Student: The target is ribonuclease H: MHKQVEIFTDGSCLGNPGPGGYGAILRYQQHEKTLSEGFFMTTNNRMELLAAIVALEALKFPCKITLTTDSQYVRQGITKWIHSWKKRQWRKADKSPVLNVDLWKRLDKAIERHEIEWHWVKGHAGHDENERCDELAKAAAQSPTKEDTGYLESQQDKT

The starting nanobody, numbered sequentially along its chain, is: EVQLVESGGGVVQPGGSLRLSCAASGSTISGATMAWYRQAPGKQRELVALIFPNGRTYSADSVKGRFTISRVNAKDTVYLQMNSLRPEDTALYYCYMFVWSGGRGYEYWGQGTLVTVSS

Computed backbone of the complex, before any changes:
């Protein structure tokens, strides 16, 4: 029997692009753990992806997970785009690179061993845990400690 | 109501200098993250320079060594000193403020000030 875990995530980015961060809450029975990190230069979509990735990677064993997020970008990727991207070896139909492919590959690997029920919510209203994740993300963005090397490398390719 | 008012834009020759100012009203900037963004016609908006509440700064590689962001909290004003201007610096420059208030973060944008570097 897999443990039942609740995960709540949010990402934020000041100015976008700009300083960003993620917040995640992992809950198992009466226990709660929070995760948060800030990045000097990134995007909102990258922080929303990373929030889910880091939360899933933090679990030591396969779990039965309810993951709640308001990210339309994560929703569209998980429900619509990812199957086509994997079929095309992570390239779009026009053969251009998939945006944020480094994080999409990481997410795809992180979800493999879990049974995930995705809860797509509209905004934070009435969702105390996602409001807490937003607070964590924005606080981390104001005090960043990490570089988003995948983002920075993608910007260098544009020279 | 919080407002950001940019000033100091104009037309300048390549190699010249400008100093942009952004005055905040309706809020102090002491706990805020302040930044300058720019957008040229047909291009994406990009971050030019940013200054955190603790005074730490960031500048885009394209402007490093030429542009300096600073803040004077007592005046609720942030500045962008632009030196050695190039035609590719031509853009609408926007002031940005992020402030944490009442457990929530709020973003504010100015209307922009135009900088034209004509050859």
């Amino acid at each position: 029997m897999h443990k039942q875990v609740e995960i709540f995530t949010d990402g934020s980015c000041l100015g976008n692009p700009g300083p960003g961060g993620y917040g995640a809450i992992l809950r198992y029975q009466q226990h709660e753990k929070t995760l948060s990190e800030g990045f000097f230069m990134t995007t909102n979509n990258r922080m929303e992806l990373l929030a889910a990735i880091v939360a899933l990677e933090a679990l030591k064993f396969p779990c039965k997970i309810t993951l709640t997020t308001d990210s339309q970008y994560v929703r569209q990727g998980i429900t619509k785009w990812i199957h086509s991207w994997k079929k095309r070896q992570w390239r779009k139909a026009d053969k251009s690179p998939v945006l944020n492919v480094d994080l999409w590959k990481r997410l795809d690997k992180a979800i493999e061993r879990h049974e995930i029920e995705w809860h797509w919510v509209k905004g934070h209203a009435g969702h105390d845990e996602n409001e807490r994740c937003d607070e964590l993300a924005k606080a981390a963005a104001q005090s960043p400690t990490k570089e988003d090397t995948g983002y920075l490398e993608s910007q260098q390719d544009k020279t | 109501e919080v407002q950001l008012v940019e000033s100091g834009g104009g037309v300048v020759q390549p190699g010249g200098s400008l100093r942009l100012s952004c005055a905040a009203s309706g809020s102090t900037i002491s706990g805020a993250t302040m930044a300058w963004y720019r957008q040229a016609p047909g291009k994406q908006r990009e971050l030019v320079a940013l200054i955190f509440p603790n005074g730490r700064t960031y500048s885009a590689d394209s402007v490093k060594g030429r542009f300096t962001i600073s803040r004077v909290n007592a005046k609720d004003t942030v500045y962008l000193q632009m030196n050695s201007l190039r035609p590719e610096d031509t853009a609408l420059y926007y002031c940005y403020m992020f402030v944490w208030s009442g457990g929530r973060g709020y973003e504010y944008w100015g209307q922009g000030t135009l900088v034209t570097v004509s050859s």

All structures and changes in binding here come from prediction, not from measurement. What does L50I+Y58G+F98R do in the first round?

Tutor: It is predicted to be very damaging, so the starting design remains the running best. Originally, binder L50 and Y58 in CDR2 rest against target P19 and M41 respectively, while F98 in CDR3 lies against target L14, K138 and Q142. The variant cannot be placed reliably, so its contacts are unknown. Removing aromatic rings and putting a positive charge near target K138 could both hurt.

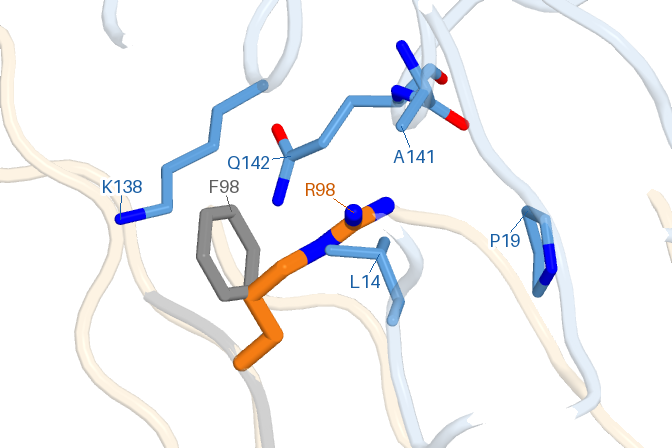
F98R overlaid on the earlier pose near target L14, P19, K138, A141 and Q142, with the old side chain gray, the new one orange and target residues blue. Throughout, dashed lines are the polar contacts of just the one model drawn; some don't hold up in repeat predictions, and the text doesn't count them.

Student: What about G31N, in CDR1?

Tutor: That is a predicted gain, and it becomes the running best. Glycine and asparagine both only graze target Q142, so the contacts don't explain the improvement.

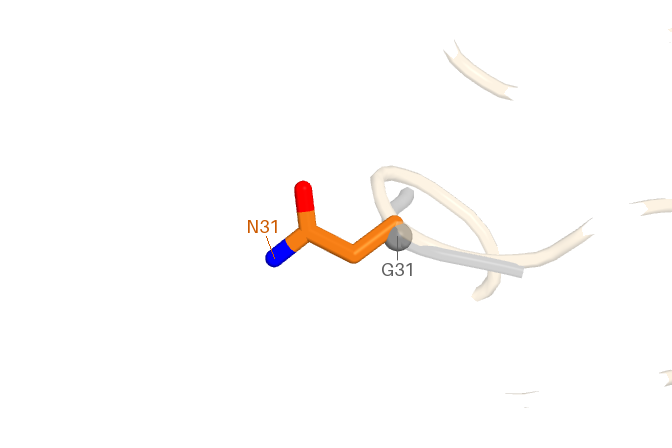
G31N, with no target residue near enough to be drawn.

Student: And N31G+T33V+W100L?

Tutor: The combination is predicted to stabilize the complex and is carried forward. The restored G31 hydrogen-bonds to target Q142 through its backbone. Also in CDR1, V33 keeps threonine's contact with target L14 but, lacking a hydroxyl, trades the hydrogen bond to Q142 for packing. In CDR3, tryptophan lies against target E135 and K138, whereas L100 meets K138, A139 and Q142. The smaller leucine may fit this helix better, though the round cannot credit any one substitution.

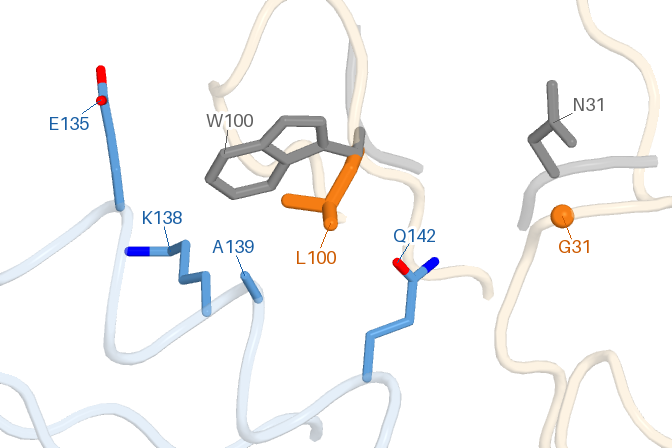
W100L and N31G with target E135, K138, A139 and Q142.

Student: How does L100T fare?

Tutor: It scores far below the running best and is dropped. Threonine makes a hydrogen bond to target Q142 but gives up leucine's packing along K138, A139 and Q142. I infer that covering this helix with a nonpolar side chain is worth more than the polar contact.

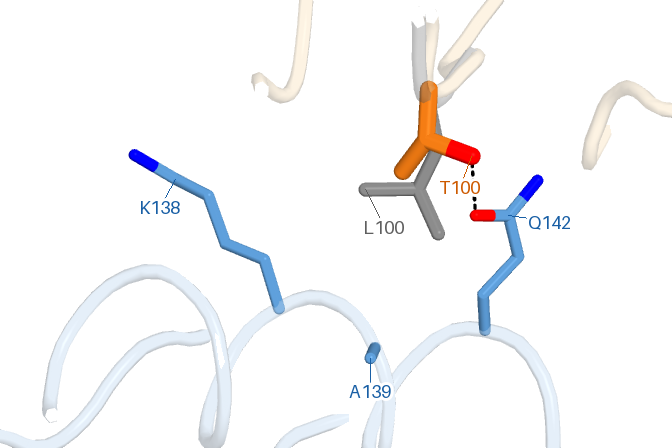
L100T beside target K138, A139 and Q142.

Student: What happens with G31L?

Tutor: It is predicted to be tolerated, with no real change, so G31 stays. Either residue hydrogen-bonds to target Q142 through the backbone, which needs no particular side chain, and leucine adds no contact of its own.

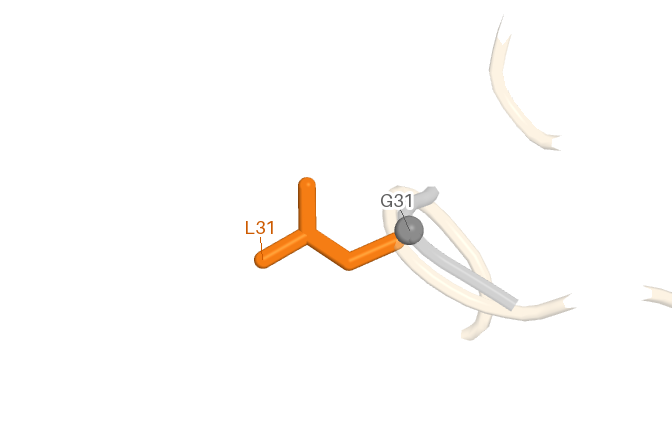
G31L, with no target residue within drawing range.

Student: What does Y58W do?

Tutor: It brings a large predicted loss, and tyrosine stays. Both rings lie against target M41, so the contacts alone don't account for it. Aromatic rings generally pair well with methionine, but this spot may need tyrosine's particular shape or its hydroxyl.

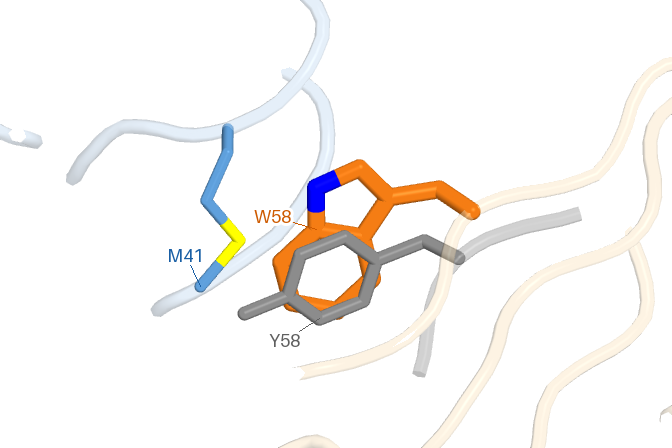
Y58W next to target M41.

Student: How about A32V+L50F+R56I?

Tutor: The set scores about level with the running best and is not kept. The larger F50 reaches target L14 and G18 as well as P19, and binder Y58 picks up target F40. However, CDR2's R56 leans on F40 and forms a salt bridge with target E147, while the uncharged I56 just skims F40. V32 loses alanine's faint contact with target Q142, and binder G31 loses its hydrogen bond there. The gains and losses may cancel.

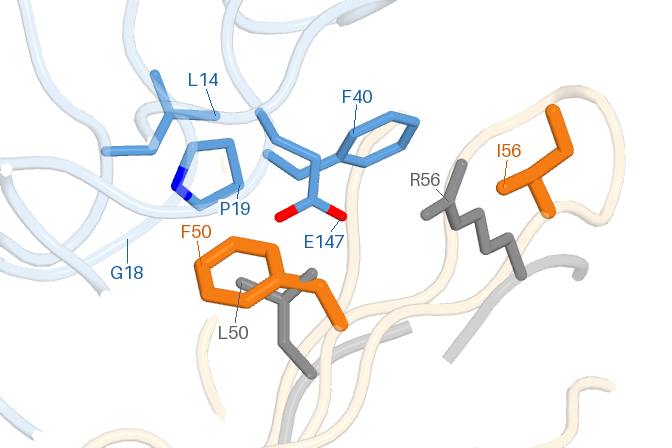
L50F and R56I with target L14, G18, P19, F40 and E147.

Student: What comes of V33T+G103R?

Tutor: This variant is predicted to bind more tightly and becomes the running best. T33 still touches target L14, and its hydroxyl restores the hydrogen bond to Q142. In CDR3, G103 hardly reaches target E135, but arginine lies against it and forms a salt bridge. Binder L100 loses its contact with target K138. Both new polar interactions are plausible contributors, and their effects can't be separated.

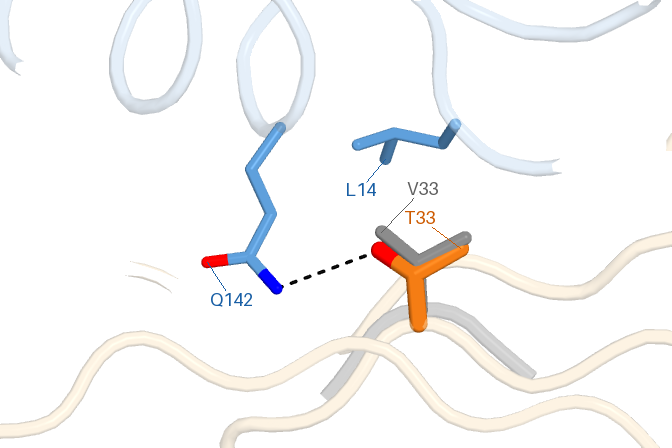
V33T with target L14 and Q142.

Student: And Y58E+F98Y+R103V?

Tutor: Together they are predicted to destabilize the complex severely, so none is kept. E58 meets target F40 in place of M41, putting a charge beside a nonpolar patch. V103 still touches target E135 but cannot form the salt bridge. Y98 retains phenylalanine's contacts with target L14, K138 and Q142. Any of these substitutions could contribute.

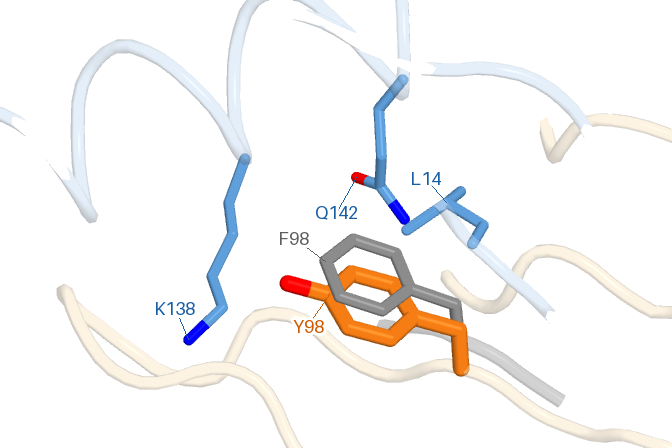
F98Y among target L14, K138 and Q142.

Student: What about F98Y+R103G?

Tutor: That pair scores far below the running best and is discarded. G103 gives up the salt bridge to target E135 and only brushes D134 and K138. Y98 keeps target L14 and Q142 but loses K138. Elsewhere, binder R56 gains a hydrogen bond to the backbone of target P144, and binder Y58 and L100 pick up target F40 and K138 respectively, apparently without compensating.

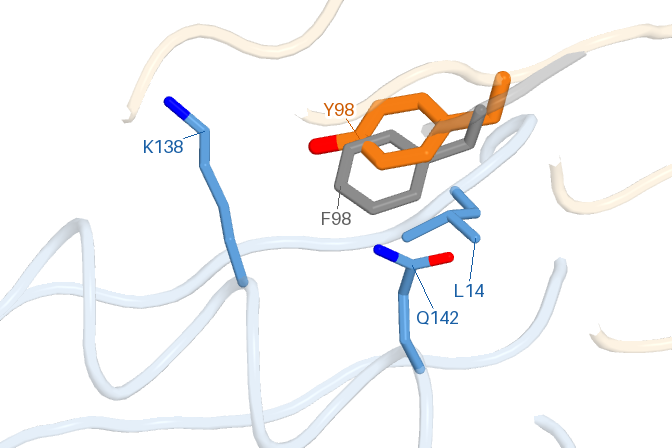
F98Y in relation to target L14, K138 and Q142.

Student: How does G105N, in CDR3, turn out?

Tutor: It is predicted to be strongly damaging, so glycine stays. Asparagine rests against target K138, which glycine scarcely meets. Binder L100 also gains K138, R103 forms a salt bridge with target E131, and R56 bonds to the backbone of target P144. These added contacts don't explain a loss. Perhaps the loop needs a backbone shape that glycine adopts more easily.

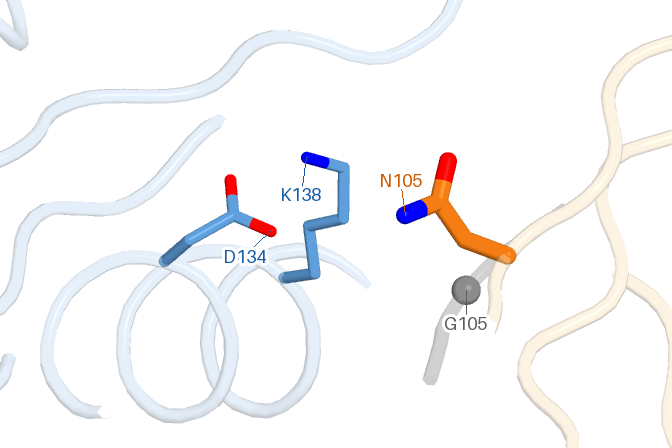
G105N near target D134 and K138.

Student: What does P53H+F98Y do?

Tutor: The predicted loss is large, and the running best stands. In CDR2, P53 sits against target Q142, whereas histidine makes only glancing contact with Q142 and S143. Y98 again loses target K138. Binder R56 and E107 gain hydrogen bonds to the backbone of target P144 and G15 respectively, while framework W109 loses G15. Giving up proline's rigidity may matter too, but it isn't tested alone.

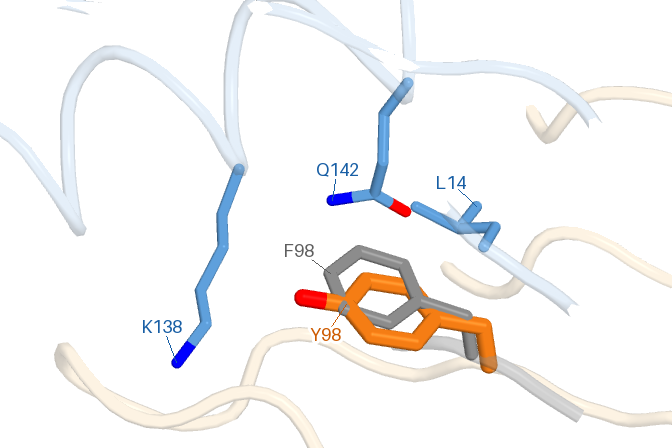
F98Y alongside target L14, K138 and Q142.

Student: And L100Y+R103K?

Tutor: That variant is predicted to bind more weakly and is not kept. Leucine fits against target A139, but the bulkier tyrosine only skims E135, K138, A139 and Q142. Lysine keeps the positive charge yet loses the salt bridge to target E135, perhaps for lack of arginine's reach and broad charged group. Binder R56 and E107 again gain their hydrogen bonds to the target backbone, seemingly too little to offset this.

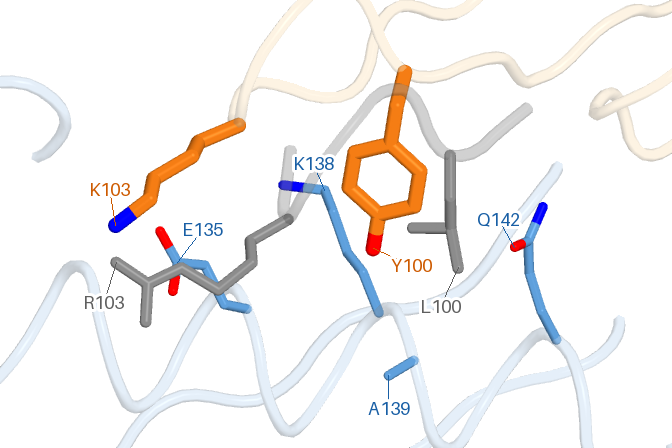
L100Y and R103K with target E135, K138, A139 and Q142.

Student: How does F52L+R56Q compare?

Tutor: It scores below the running best, which stays. In CDR2, the F52 ring spans target P19, F40 and P144. Leucine keeps P144 and meets Q142 but lets go of P19 and F40. Q56 also has much less contact with target F40 than arginine does. The shorter side chains probably leave this nonpolar patch less well covered.

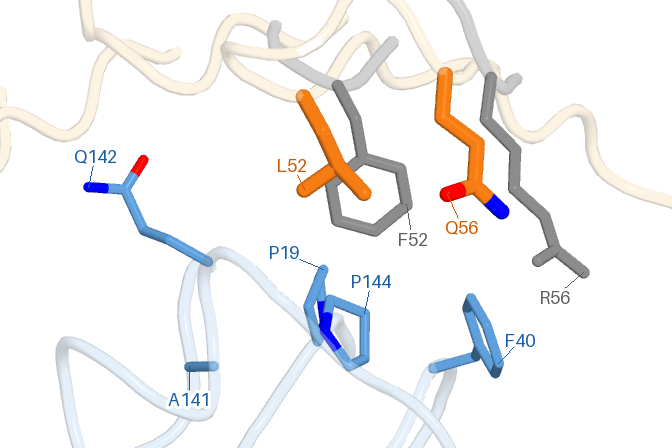
F52L and R56Q with target P19, F40, A141, Q142 and P144.

Student: What happens with L50R+Y96F?

Tutor: It is predicted to be severely damaging and is dropped. No dependable binding arrangement emerges, so I can only reason from the running best. There, binder L50 touches target P19, and Y96 in CDR3 lies against target L14 and G15 and hydrogen-bonds to the G15 backbone. Arginine would bring a charge to a nonpolar contact, and phenylalanine lacks the hydroxyl that presumably makes that bond.

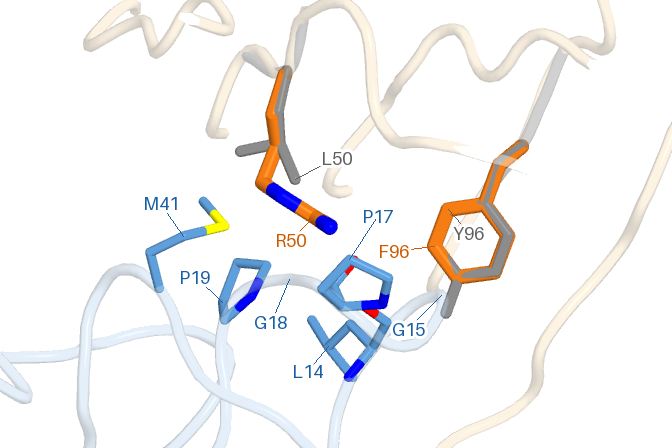
Y96F and L50R overlaid on the earlier pose, with target L14, G15, P17, G18, P19 and M41.

Student: What about A32G+F98Y?

Tutor: The pair is predicted to destabilize the complex greatly, so neither is kept. The contacts hardly differ: binder residue 32 still grazes target Q142, and Y98 meets L14, K138 and Q142. Glycine may loosen CDR1, but every variant carrying F98Y shows a large predicted loss. I suspect the extra hydroxyl fits poorly beside target L14, although F98Y never appears alone.

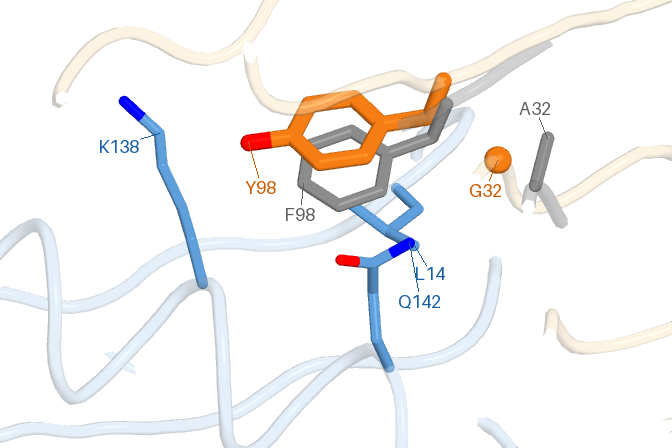
F98Y and A32G with target L14, K138 and Q142.

Student: And L100Q?

Tutor: It is a predicted loss, so leucine stays. Like threonine, glutamine hydrogen-bonds to target Q142 and gives up the packing against A139, again suggesting a preference for nonpolar contact here. Binder R103 gains a salt bridge with target D128 but comes close to the like-charged R132, and binder E107 bonds to the backbone of target G15.

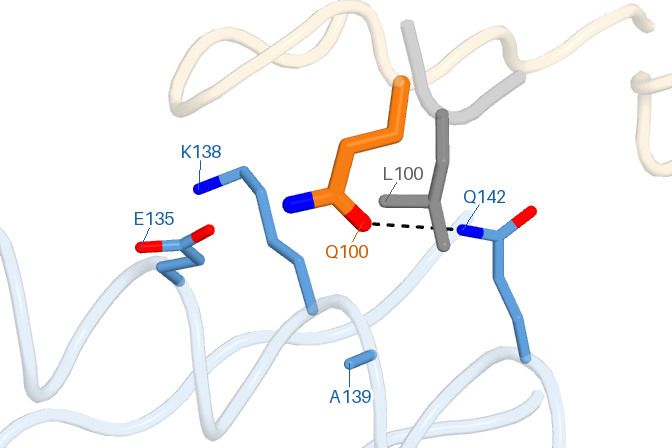
L100Q beside target E135, K138, A139 and Q142.

Student: Which design comes out best overall?

Tutor: The one from round eight, which has a confidently modelled interface and is predicted to bind much more tightly than the start. Positions 31 and 33 are back to their original residues, so the net change is W100L+G103R: EVQLVESGGGVVQPGGSLRLSCAASGSTISGATMAWYRQAPGKQRELVALIFPNGRTYSADSVKGRFTISRVNAKDTVYLQMNSLRPEDTALYYCYMFVLSGRRGYEYWGQGTLVTVSS

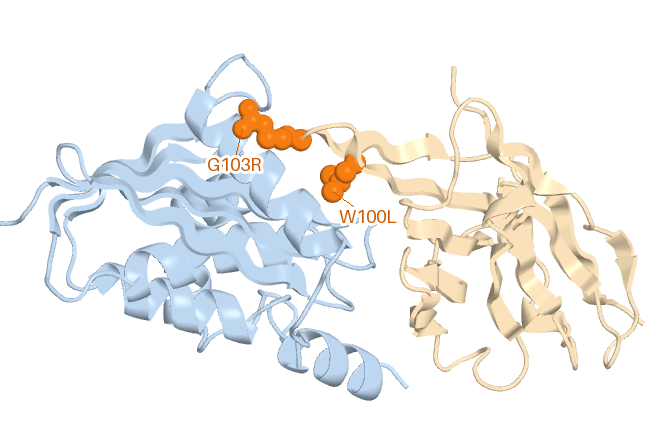
The whole final complex, with the target pale blue, the binder pale orange and side chains that differ from the start as orange spheres.

Student: So what does this target want from a binder?

Tutor: The predictions favor a close fit over its loops and the adjoining helix. At the target loop from L14 to P19, binder Y96 and framework Y37 supply both packing and hydrogen bonds to the backbone, with W109 against G15, though Y37 and W109 are never varied. Around target P19, F40, M41 and P144, the favored arrangement is nonpolar L47 and L50, aromatic F52 and Y58, and the long side chain of R56.

Along the helix, the predictions favor phenylalanine at binder position 98, bridging target L14, K138 and Q142, a medium nonpolar leucine at 100 against target A139, and arginine at 103 paired with target E135. Binder T33, P53 and the G31 backbone meet target Q142, and position 31 accepts varied side chains.

The clearest things to avoid, each predicted to be damaging on its own, are threonine or glutamine at 100, tryptophan at 58 and asparagine in place of G105. Tyrosine at 98, new charges at 50, 58 or 98, and replacing R103 also look unfavorable, but that evidence comes only from combined substitutions.